Designing a minibinder against a Curtobacterium AbiEi antitoxin

The binder covers a surface of helices, strands and loops, where many arginines lie among aromatic and other uncharged side chains. This surface belongs to a Curtobacterium transcriptional regulator, the AbiEi antitoxin of a type IV toxin-antitoxin system. All structures and outcomes here are predictions, with no binding measurements behind them.

Target sequence: MERLTLTRTPADDAAARARRRRLRTGEHVRVGYGITTSAEAFEAASEATRHRARIDAVTARSRPGLIVSHQSAVVMHGLPWFGPLPERVLLTDPTRDRSQRLRFSDKVPALGRTVGAVDIDGVRTTDLVETAVDIALRCDRGHAIVVLDAVLRQGVERQVLVAALDRRPVRRGKARASRLIGIADARTESPGESLTNLVVHDLGLPTPVLQHEFSLGGHVVARVDFWFPEQGVVVEFDGLAKYRDRALRGGRSADQVIVDEKLREDAVRFFPEVERVARATWRDVMPGGRAPQILARAGLPVPRGVDRTPSW

Starting binder, 64 residues: MSLFEKADDAFDDVVNGNPENLVSPGEDVDDDYDDHAEPFYSEDDGEYLARVYYKGKKYIYRLR

Backbone model:
């Protein structure tokens, strides 16, 4: 991940005045106490790169023993996240029993438990298990399932997550987090697939085969995100819709993307057991989206009267 | 400018060693604090001030 250059307030008065001018003119933005960065670089950066700069600034001012956690640990681990990250860096404080909100950070109490931590680039960070459970308890189901799936893909066993959740001293959110750990599936390969799988579970649909391979003569010819064998339905998350909607992308033209997708669909439809191929986009799987309508039209047993993606 | 942004400026003044708005010189603190700044209302002065923690000391500054 690219890292932004941070500037600390110097002890020299002339240099301090120059830095204050850059803040005043908007050439720099403040990311921590006495810490700034180029406004241009910050605005051009990804959400994760901006948040990493905030983590670096906050940890430079933090006392020893604080542990980067929650969404900030998601960034440190390179775990997937869609949409905005918090402006404040999240830290777990092993010595506190109450939350504390500061200008650039939120401190979350450990409530007497031992917090599993690792060192990432010199930054003390909650380990994957702690991070996954933090997110499952604190975040909406959509972001939580994306992180849980990714943590399982890295080889964390489901029962380790269940045990870690059970050891948390809180009651609020445990039942929901427990259900999410049960829904989580290492076979999803992107945030969009994670969200699609969450919709499948929320609608009570039959259990699909994730990453199902269709073969001819012992050779795999197509692999699909979700296969519903009893209904003969393939469901795909279409993360390429934005490439078709935008004029130009590096590597391939919009026309080539459309052609490649059509050829793949034709290969899947070759198999006589495939009755229908349905595609869902980001908009379809987000709350209020049309995924239930799309799945119902494909022949899946969506509950009567459910025509919009459930809220998280 | 918000009170929090003004307290950020007080933090910079502590680091710079700029005494122009200094109200209380650095006092050692018993606890291990982060380096930070926060605004607070002073009933005695009838105005908001900045409390700045830096390298084990606490300072009080007037807001700019």
């Amino acid at each position: 991940m690219e890292r932004l250059t941070l500037t600390r307030t110097p002890a020299d008065d002339a240099a301090a005045r120059a830095r204050r001018r850059r803040l005043r003119t908007g050439e720099h933005v403040r990311v921590g106490y006495g810490i700034t960065t180029s406004a241009e670089a910050f605005e051009a950066a990804s959400e994760a790169t901006r948040h990493r700069a905030r983590i670096d600034a906050v940890t430079a001012r933090s006392r020893p023993g604080l542990i980067v956690s929650h969404q900030s640990a998601v960034v440190m681990h390179g775990l997937p996240w869609f949409g905005p990250l918090p402006e404040r860096v999240l830290l777990t404080d092993p010595t506190r029993d109450r939350s504390q909100r500061l200008r650039f950070s939120d401190k979350v109490p450990a409530l007497g438990r031992t917090v599993g931590a690792v060192d990432i680039d010199g930054v003390r960070t909650t380990d994957l298990v702690e991070t996954a459970v933090d997110i499952a308890l604190r975040c909406d189901r959509g972001h939580a399932i994306v992180v849980l799936d990714a943590v399982l893909r890295q080889g964390v066993e489901r029962q380790v997550l269940v045990a870690a959740l059970d050891r948390r001293p809180v009651r609020r959110g445990k039942a929901r987090a427990s259900r999410l750990i049960g829904i989580a599936d290492a076979r999803t390969e992107s945030p969009g697939e994670s969200l699609t799988n969450l919709v499948v579970h929320d609608l009570g649909l039959p259990t699909p085969v994730l990453q199902h391979e269709f073969s001819l003569g012992g050779h795999v010819v197509a692999r699909v995100d979700f296969w519903f064998p009893e209904q003969g339905v393939v469901v795909e998350f279409d993360g390429l819709a934005k490439y078709r909607d935008r004029a130009l992308r590096g590597g391939r033209s919009a026309d080539q993307v459309i052609v490649d997708e059509k050829l793949r669909e034709d290969a899947v439809r070759f198999f006589p057991e495939v009755e229908r191929v349905a595609r869902a986009t980001w908009r379809d799987v987000m709350p209020g989206g049309r995924a239930p309508q799309i799945l119902a039209r494909a022949g899946l047993p969506v509950p009567r009267g459910v025509d919009r993606t459930p809220s998280w | 400018m918000s009170l929090f942004e003004k307290a950020d400026d007080a933090f910079d003044d502590v680091v710079n060693g700029n005494p122009e708005n200094l109200v209380s010189p650095g006092e050692d603190v018993d606890d291990d604090y982060d380096d930070h700044a926060e605004p607070f209302y002073s009933e005695d002065d009838g105005e908001y001030l900045a409390r700045v923690y830096y390298k084990g000391k606490k300072y009080i500054y007037r807001l700019r």

Each candidate alters the working design, the best binder so far.

Q: The first candidate changes F to E at position 4 and D to A at position 8, in the binder's first helix. How does it fare?

A: It ranks higher and becomes the working design. E4 still rests against target R103 and adds a salt bridge to R88. A8 gives up bridges to target R30 and R103 and packs against R30 and Y33, while binder E5 takes over those arginines. The rearranged charges may explain the gain, but neither change is tested alone.

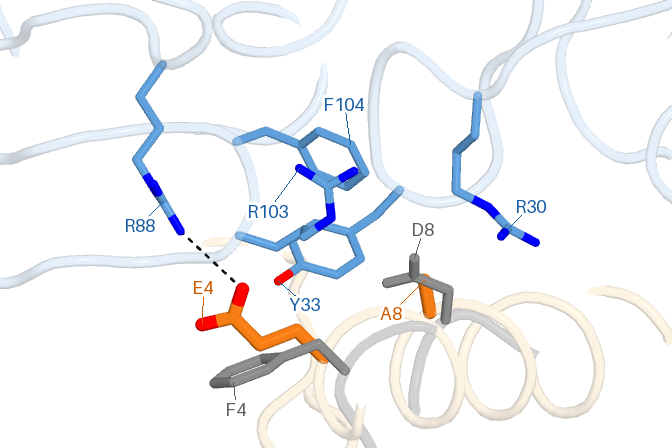
F to E at position 4 and D to A at position 8, with old side chains gray, new ones orange, and target R30, Y33, R88, R103 and F104 blue. Dashes in these pictures mark polar contacts in a single prediction; the text goes by what most predictions agree on, which may be fewer bonds.

Q: What follows from D to Y at position 12, in the same helix?

A: Predicted affinity falls sharply. The aspartate hydrogen-bonds to target T9 and pairs with R19 and R30. The candidate cannot be placed reliably, but a bulky, neutral ring probably suits this charged site poorly.

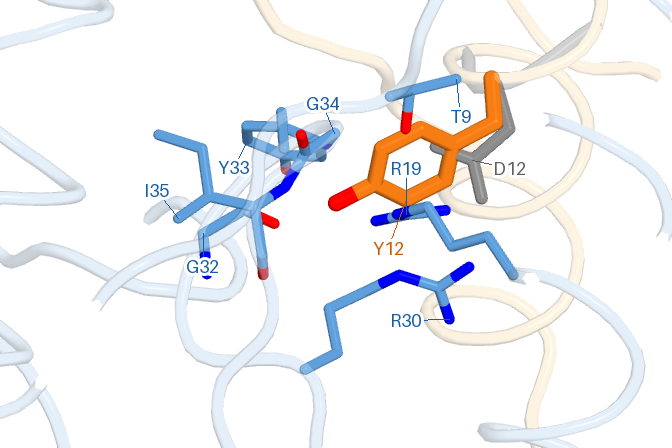
D to Y at position 12, overlaid on the earlier pose near target T9, R19 and R30.

Q: How does E to N at helix position 5 compare?

A: It ranks lower. Salt bridges to target R30 and R103 give way to a hydrogen bond with R103, suggesting that charge matters here beyond mere polarity.

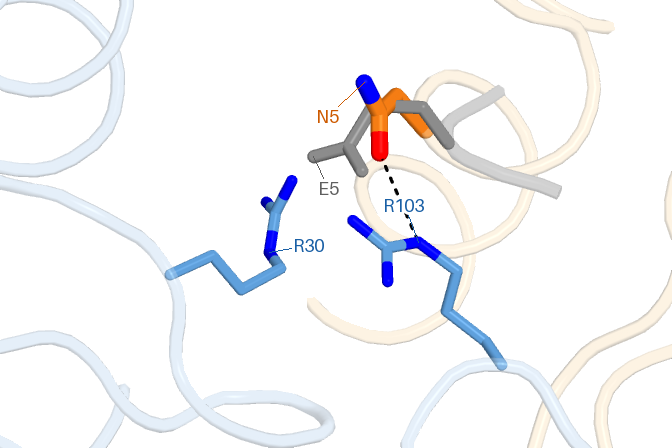
E to N at position 5, with target R30 and R103.

Q: What does D to W at position 35, in a binder loop, do?

A: It is predicted to destabilize the complex greatly. Tryptophan spreads across target R61, S62 and R63, but the backbone hydrogen bond to R61 disappears, as does binder E4's bridge to target R88. Broader packing apparently cannot compensate.

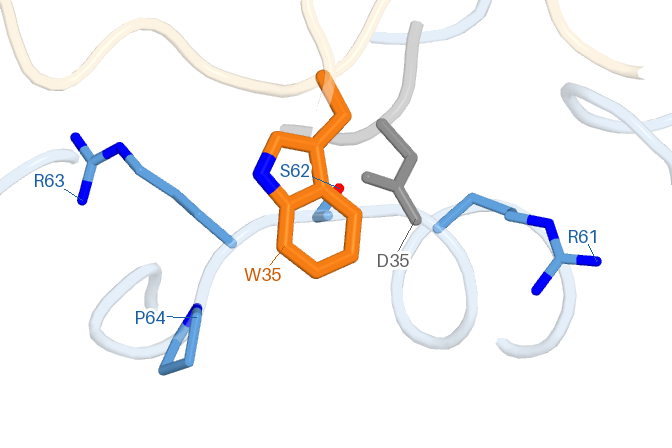
D to W at position 35, beside target R61, S62 and R63.

Q: What about N to H at helix position 16, with A to Q at position 37 in the first strand?

A: The predicted effect is strongly negative. Binder N16 hydrogen-bonds to target R20 and the P10 backbone, while binder A37 lies against target Y33 and bonds to it through its own backbone. Either larger side chain might crowd its site, but no dependable pose emerges to show this.

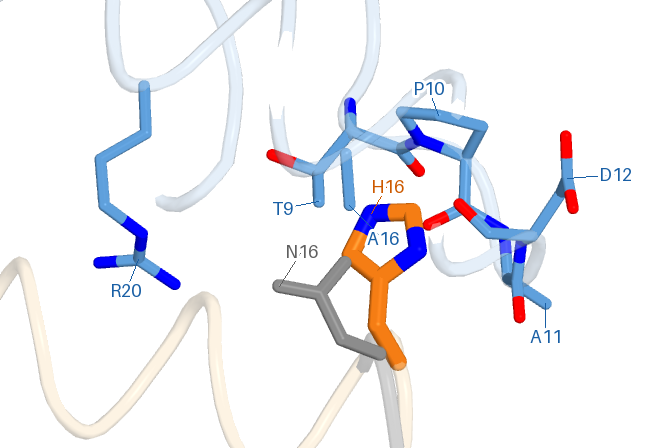
N to H at position 16, overlaid on the earlier pose near target P10, A16 and R20.

Q: Suppose E to N at position 5 accompanies F to M at position 11, also in the helix. What happens?

A: The candidate ranks far lower, and its placement is uncertain. It removes the acid facing target R30 and R103 and the ring nestled against Y33, G34 and R61. The position 5 change alone costs less, so losing the ring probably adds harm.

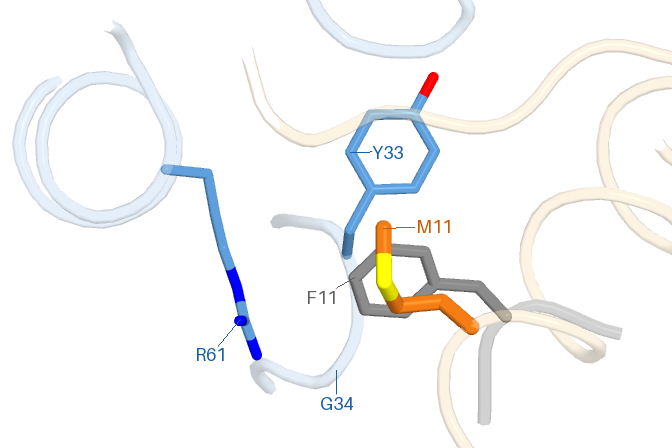
F to M at position 11, with target Y33, G34 and R61.

Q: How do the loop changes D to G at position 35 and R to E at position 64 fare together?

A: Predicted affinity drops steeply, with no reliable bound arrangement. Binder R64 sits near target R20, so reversing its charge could relieve repulsion. Glycine, however, may loosen the backbone that bonds to target R61. Their separate effects are unknown.

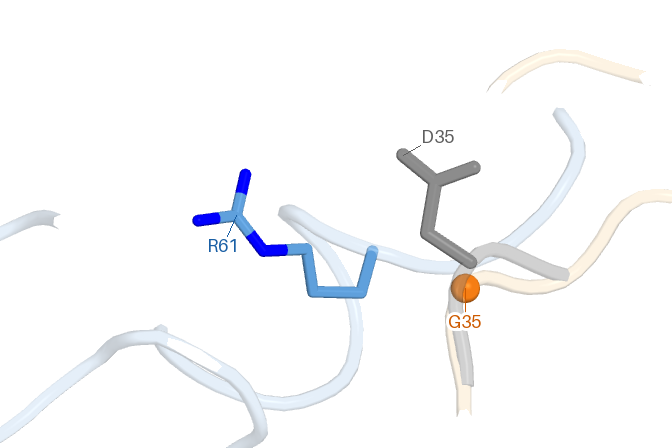
D to G at position 35, beside target R61.

Q: And D to Y at loop position 34, with R to K at position 64?

A: This pair ranks much lower. Binder D34 forms salt bridges with target R63 and K107 and hydrogen-bonds to the R63 backbone. Lysine preserves the charge at 64, so the lost acid is the likelier cause, though the new contacts cannot be modelled confidently.

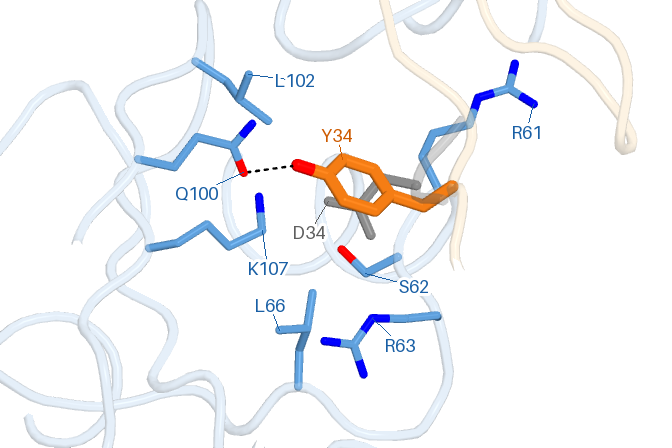
D to Y at position 34, near target S62, R63 and K107.

Q: What results from D to E at position 34 with D to G at position 35?

A: The pair is predicted to destabilize the complex severely, leaving no trustworthy pose. Glutamate keeps the charge facing target R63 and K107 but extends it, while glycine removes a side chain that rests on R61. Either could disturb the loop's fit.

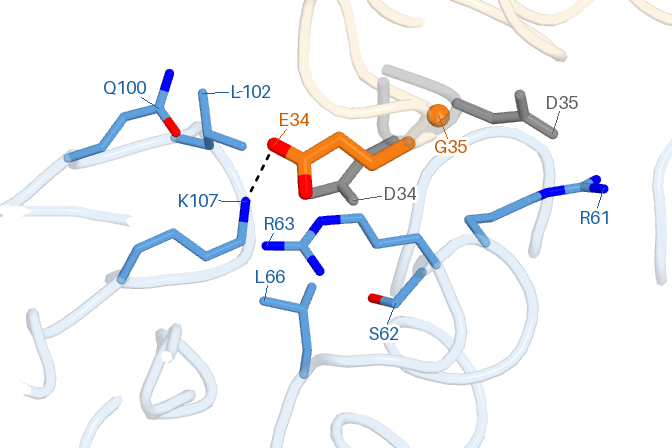
D to E at position 34 and D to G at position 35, with target R61, R63 and K107.

Q: What does D to E at position 35 do?

A: Predicted affinity rises, and the change joins the working design. E35 keeps the backbone hydrogen bond and packing with target R61 and adds a salt bridge to it. The extra methylene probably brings the acid within reach.

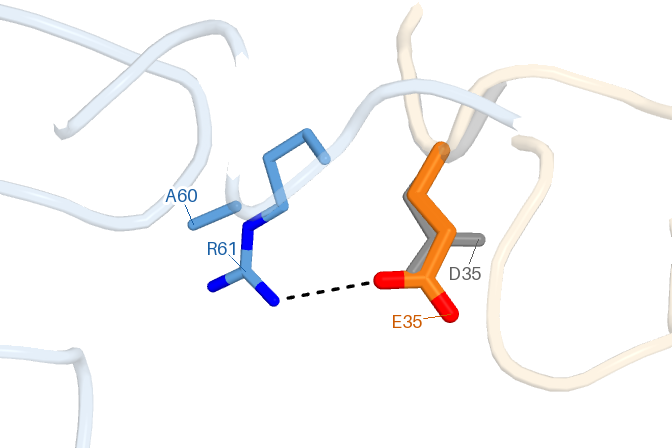
D to E at position 35, beside target A60 and R61.

Q: Back in the helix, how does A to E at position 8 fare?

A: The predicted effect is negative. E8 gains bridges to target R30 and R103, but binder E5 loses its own to those residues, and binder E4 parts from target R88. Neighboring acids seem to compete for the same partners.

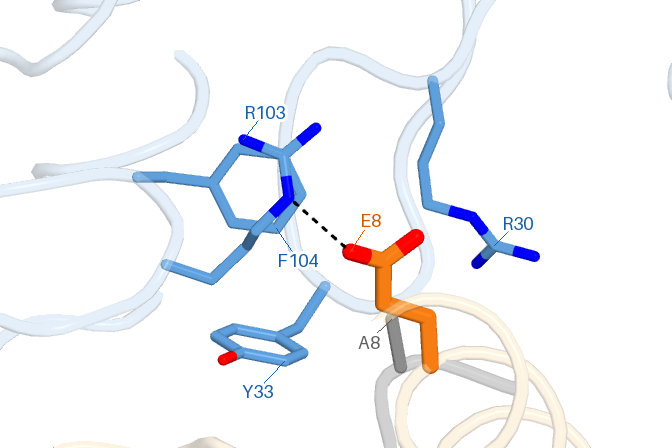
A to E at position 8, with target R30, Y33, R103 and F104.

Q: What about Y to R at position 54, in the second strand?

A: It ranks lower. The tyrosine only grazes target R61, whereas arginine puts a positive charge beside it, probably causing repulsion.

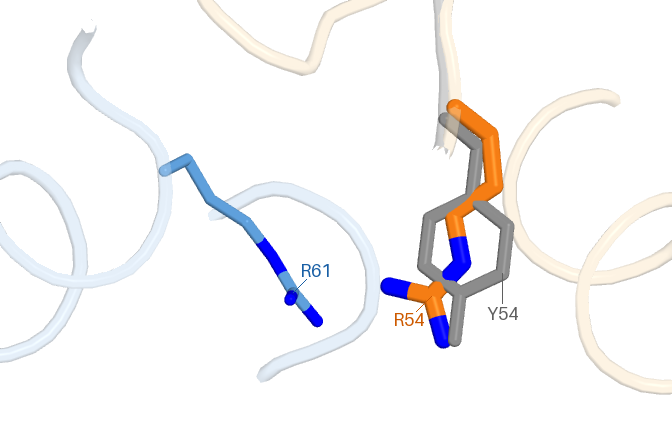
Y to R at position 54, near target R61.

Q: What happens with E to D at position 5 and N to A at position 16?

A: Together they are predicted to stabilize the complex, and both enter the working design. D5 bridges to target R103 but no longer R30. Alanine trades the asparagine's hydrogen bonds for glancing contacts, and binder N18 now touches and hydrogen-bonds to target D13. The smaller residue may let this region settle closer, but credit belongs to the pair.

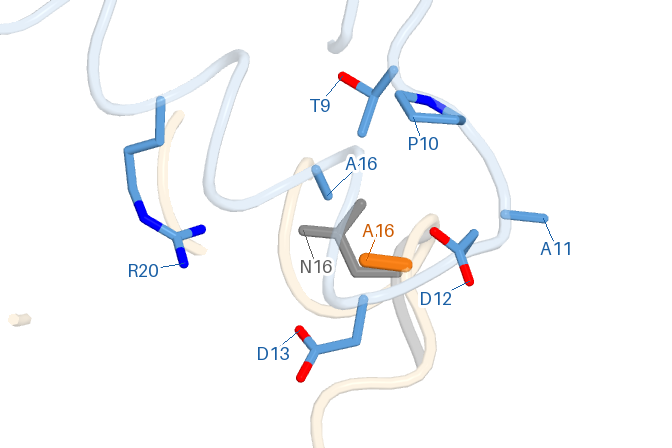
N to A at position 16, near target P10, D13, A16 and R20.

Q: How does S to K at loop position 24, with H to Y at strand position 36, compare?

A: Predicted affinity is essentially unchanged, so the working design stays. Position 24 has no lasting target contact either way, and tyrosine lies against target Y33 and L102 as histidine does. Contacts shift elsewhere, including a new bridge from binder D32 to target R63, without net benefit.

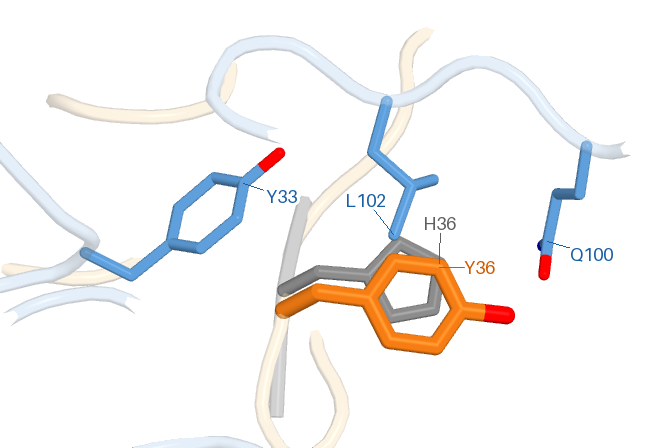
H to Y at position 36, with target Y33, Q100 and L102.

Q: What is the effect of D to R at position 12?

A: The candidate ranks far lower and has no convincing pose. The aspartate bonds to target T9 and pairs with R30, which arginine would probably repel. Alongside the tyrosine result, this suggests a need for a small acid.

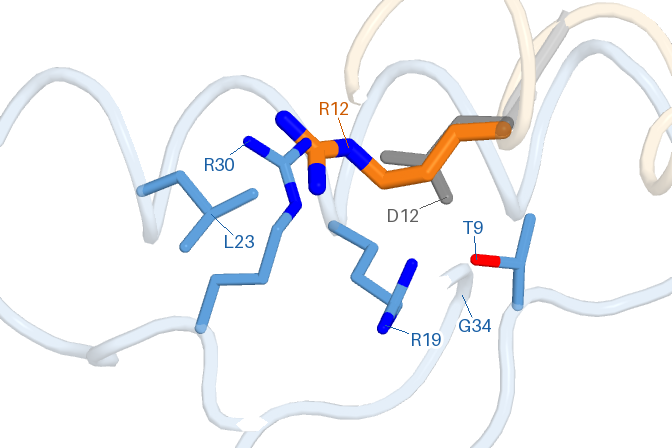
D to R at position 12, overlaid on the earlier pose near target T9, R19 and R30.

Q: What follows from E to A at position 35?

A: Predicted affinity falls greatly. The backbone bond and packing with target R61 survive, but the salt bridge goes, and binder D32 and D34 lose packing against target R63 and L102, respectively. The acid may help seat the whole loop.

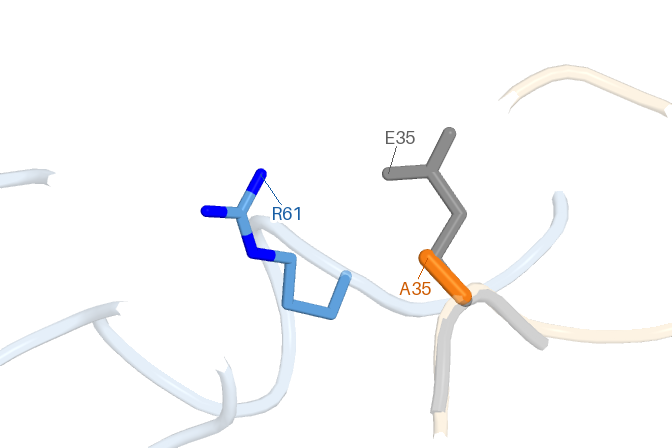
E to A at position 35, beside target R61.

Q: How do F to A at position 11 and H to I at position 36 fare?

A: Their predicted effect is strongly negative. Isoleucine retains contact with target Y33 and L102, but alanine loses the ring's hold on target Y33, G34 and R61. Packing also thins at binder D12, D32 and D34. The missing phenylalanine is the likelier cause, although it is not isolated.

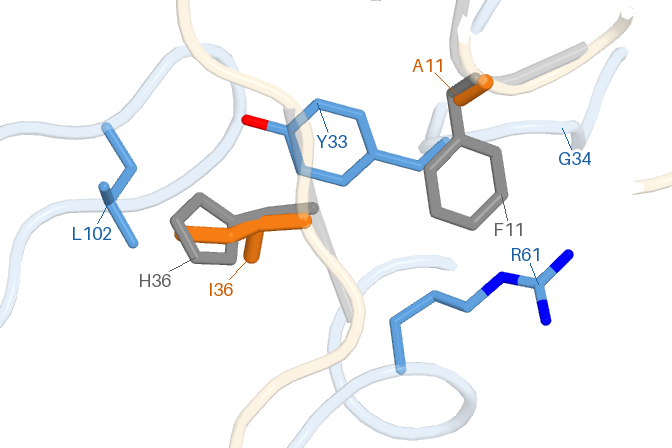
F to A at position 11 and H to I at position 36, with target Y33, G34, R61 and L102.

The best design carries E4, D5, A8, A16 and E35, and ranks far higher than the start.

Its sequence: MSLEDKAADAFDDVVAGNPENLVSPGEDVDDDYDEHAEPFYSEDDGEYLARVYYKGKKYIYRLR

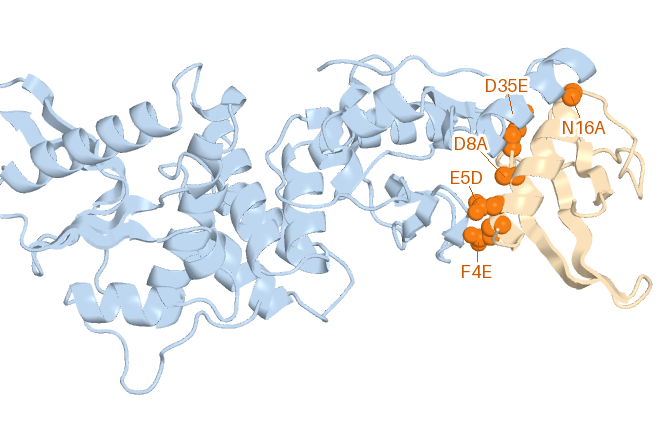
The final complex, with the target pale blue, the binder pale orange, and side chains that differ from the start as orange spheres.

The predictions favor a binder with well-spaced acids around a nonpolar center. In the helix, that means E4 facing target R88, an acid at 5 facing target R103, and aspartate at 12 between target T9 and R30. In the loop, they favor keeping D34 against target R63 and K107, with glutamate at 35 reaching target R61.

Around target Y33, the favored binder residues are A8, F11, A37 and histidine or tyrosine at 36, with another alanine farther along the helix at 16. Evidence for positions 4, 11, 16, 34, 36 and 37 comes only from paired changes. The predictions argue against removing the acids at 5, 12 or 35, adding a competing acid at 8, or placing positive charge beside target R61.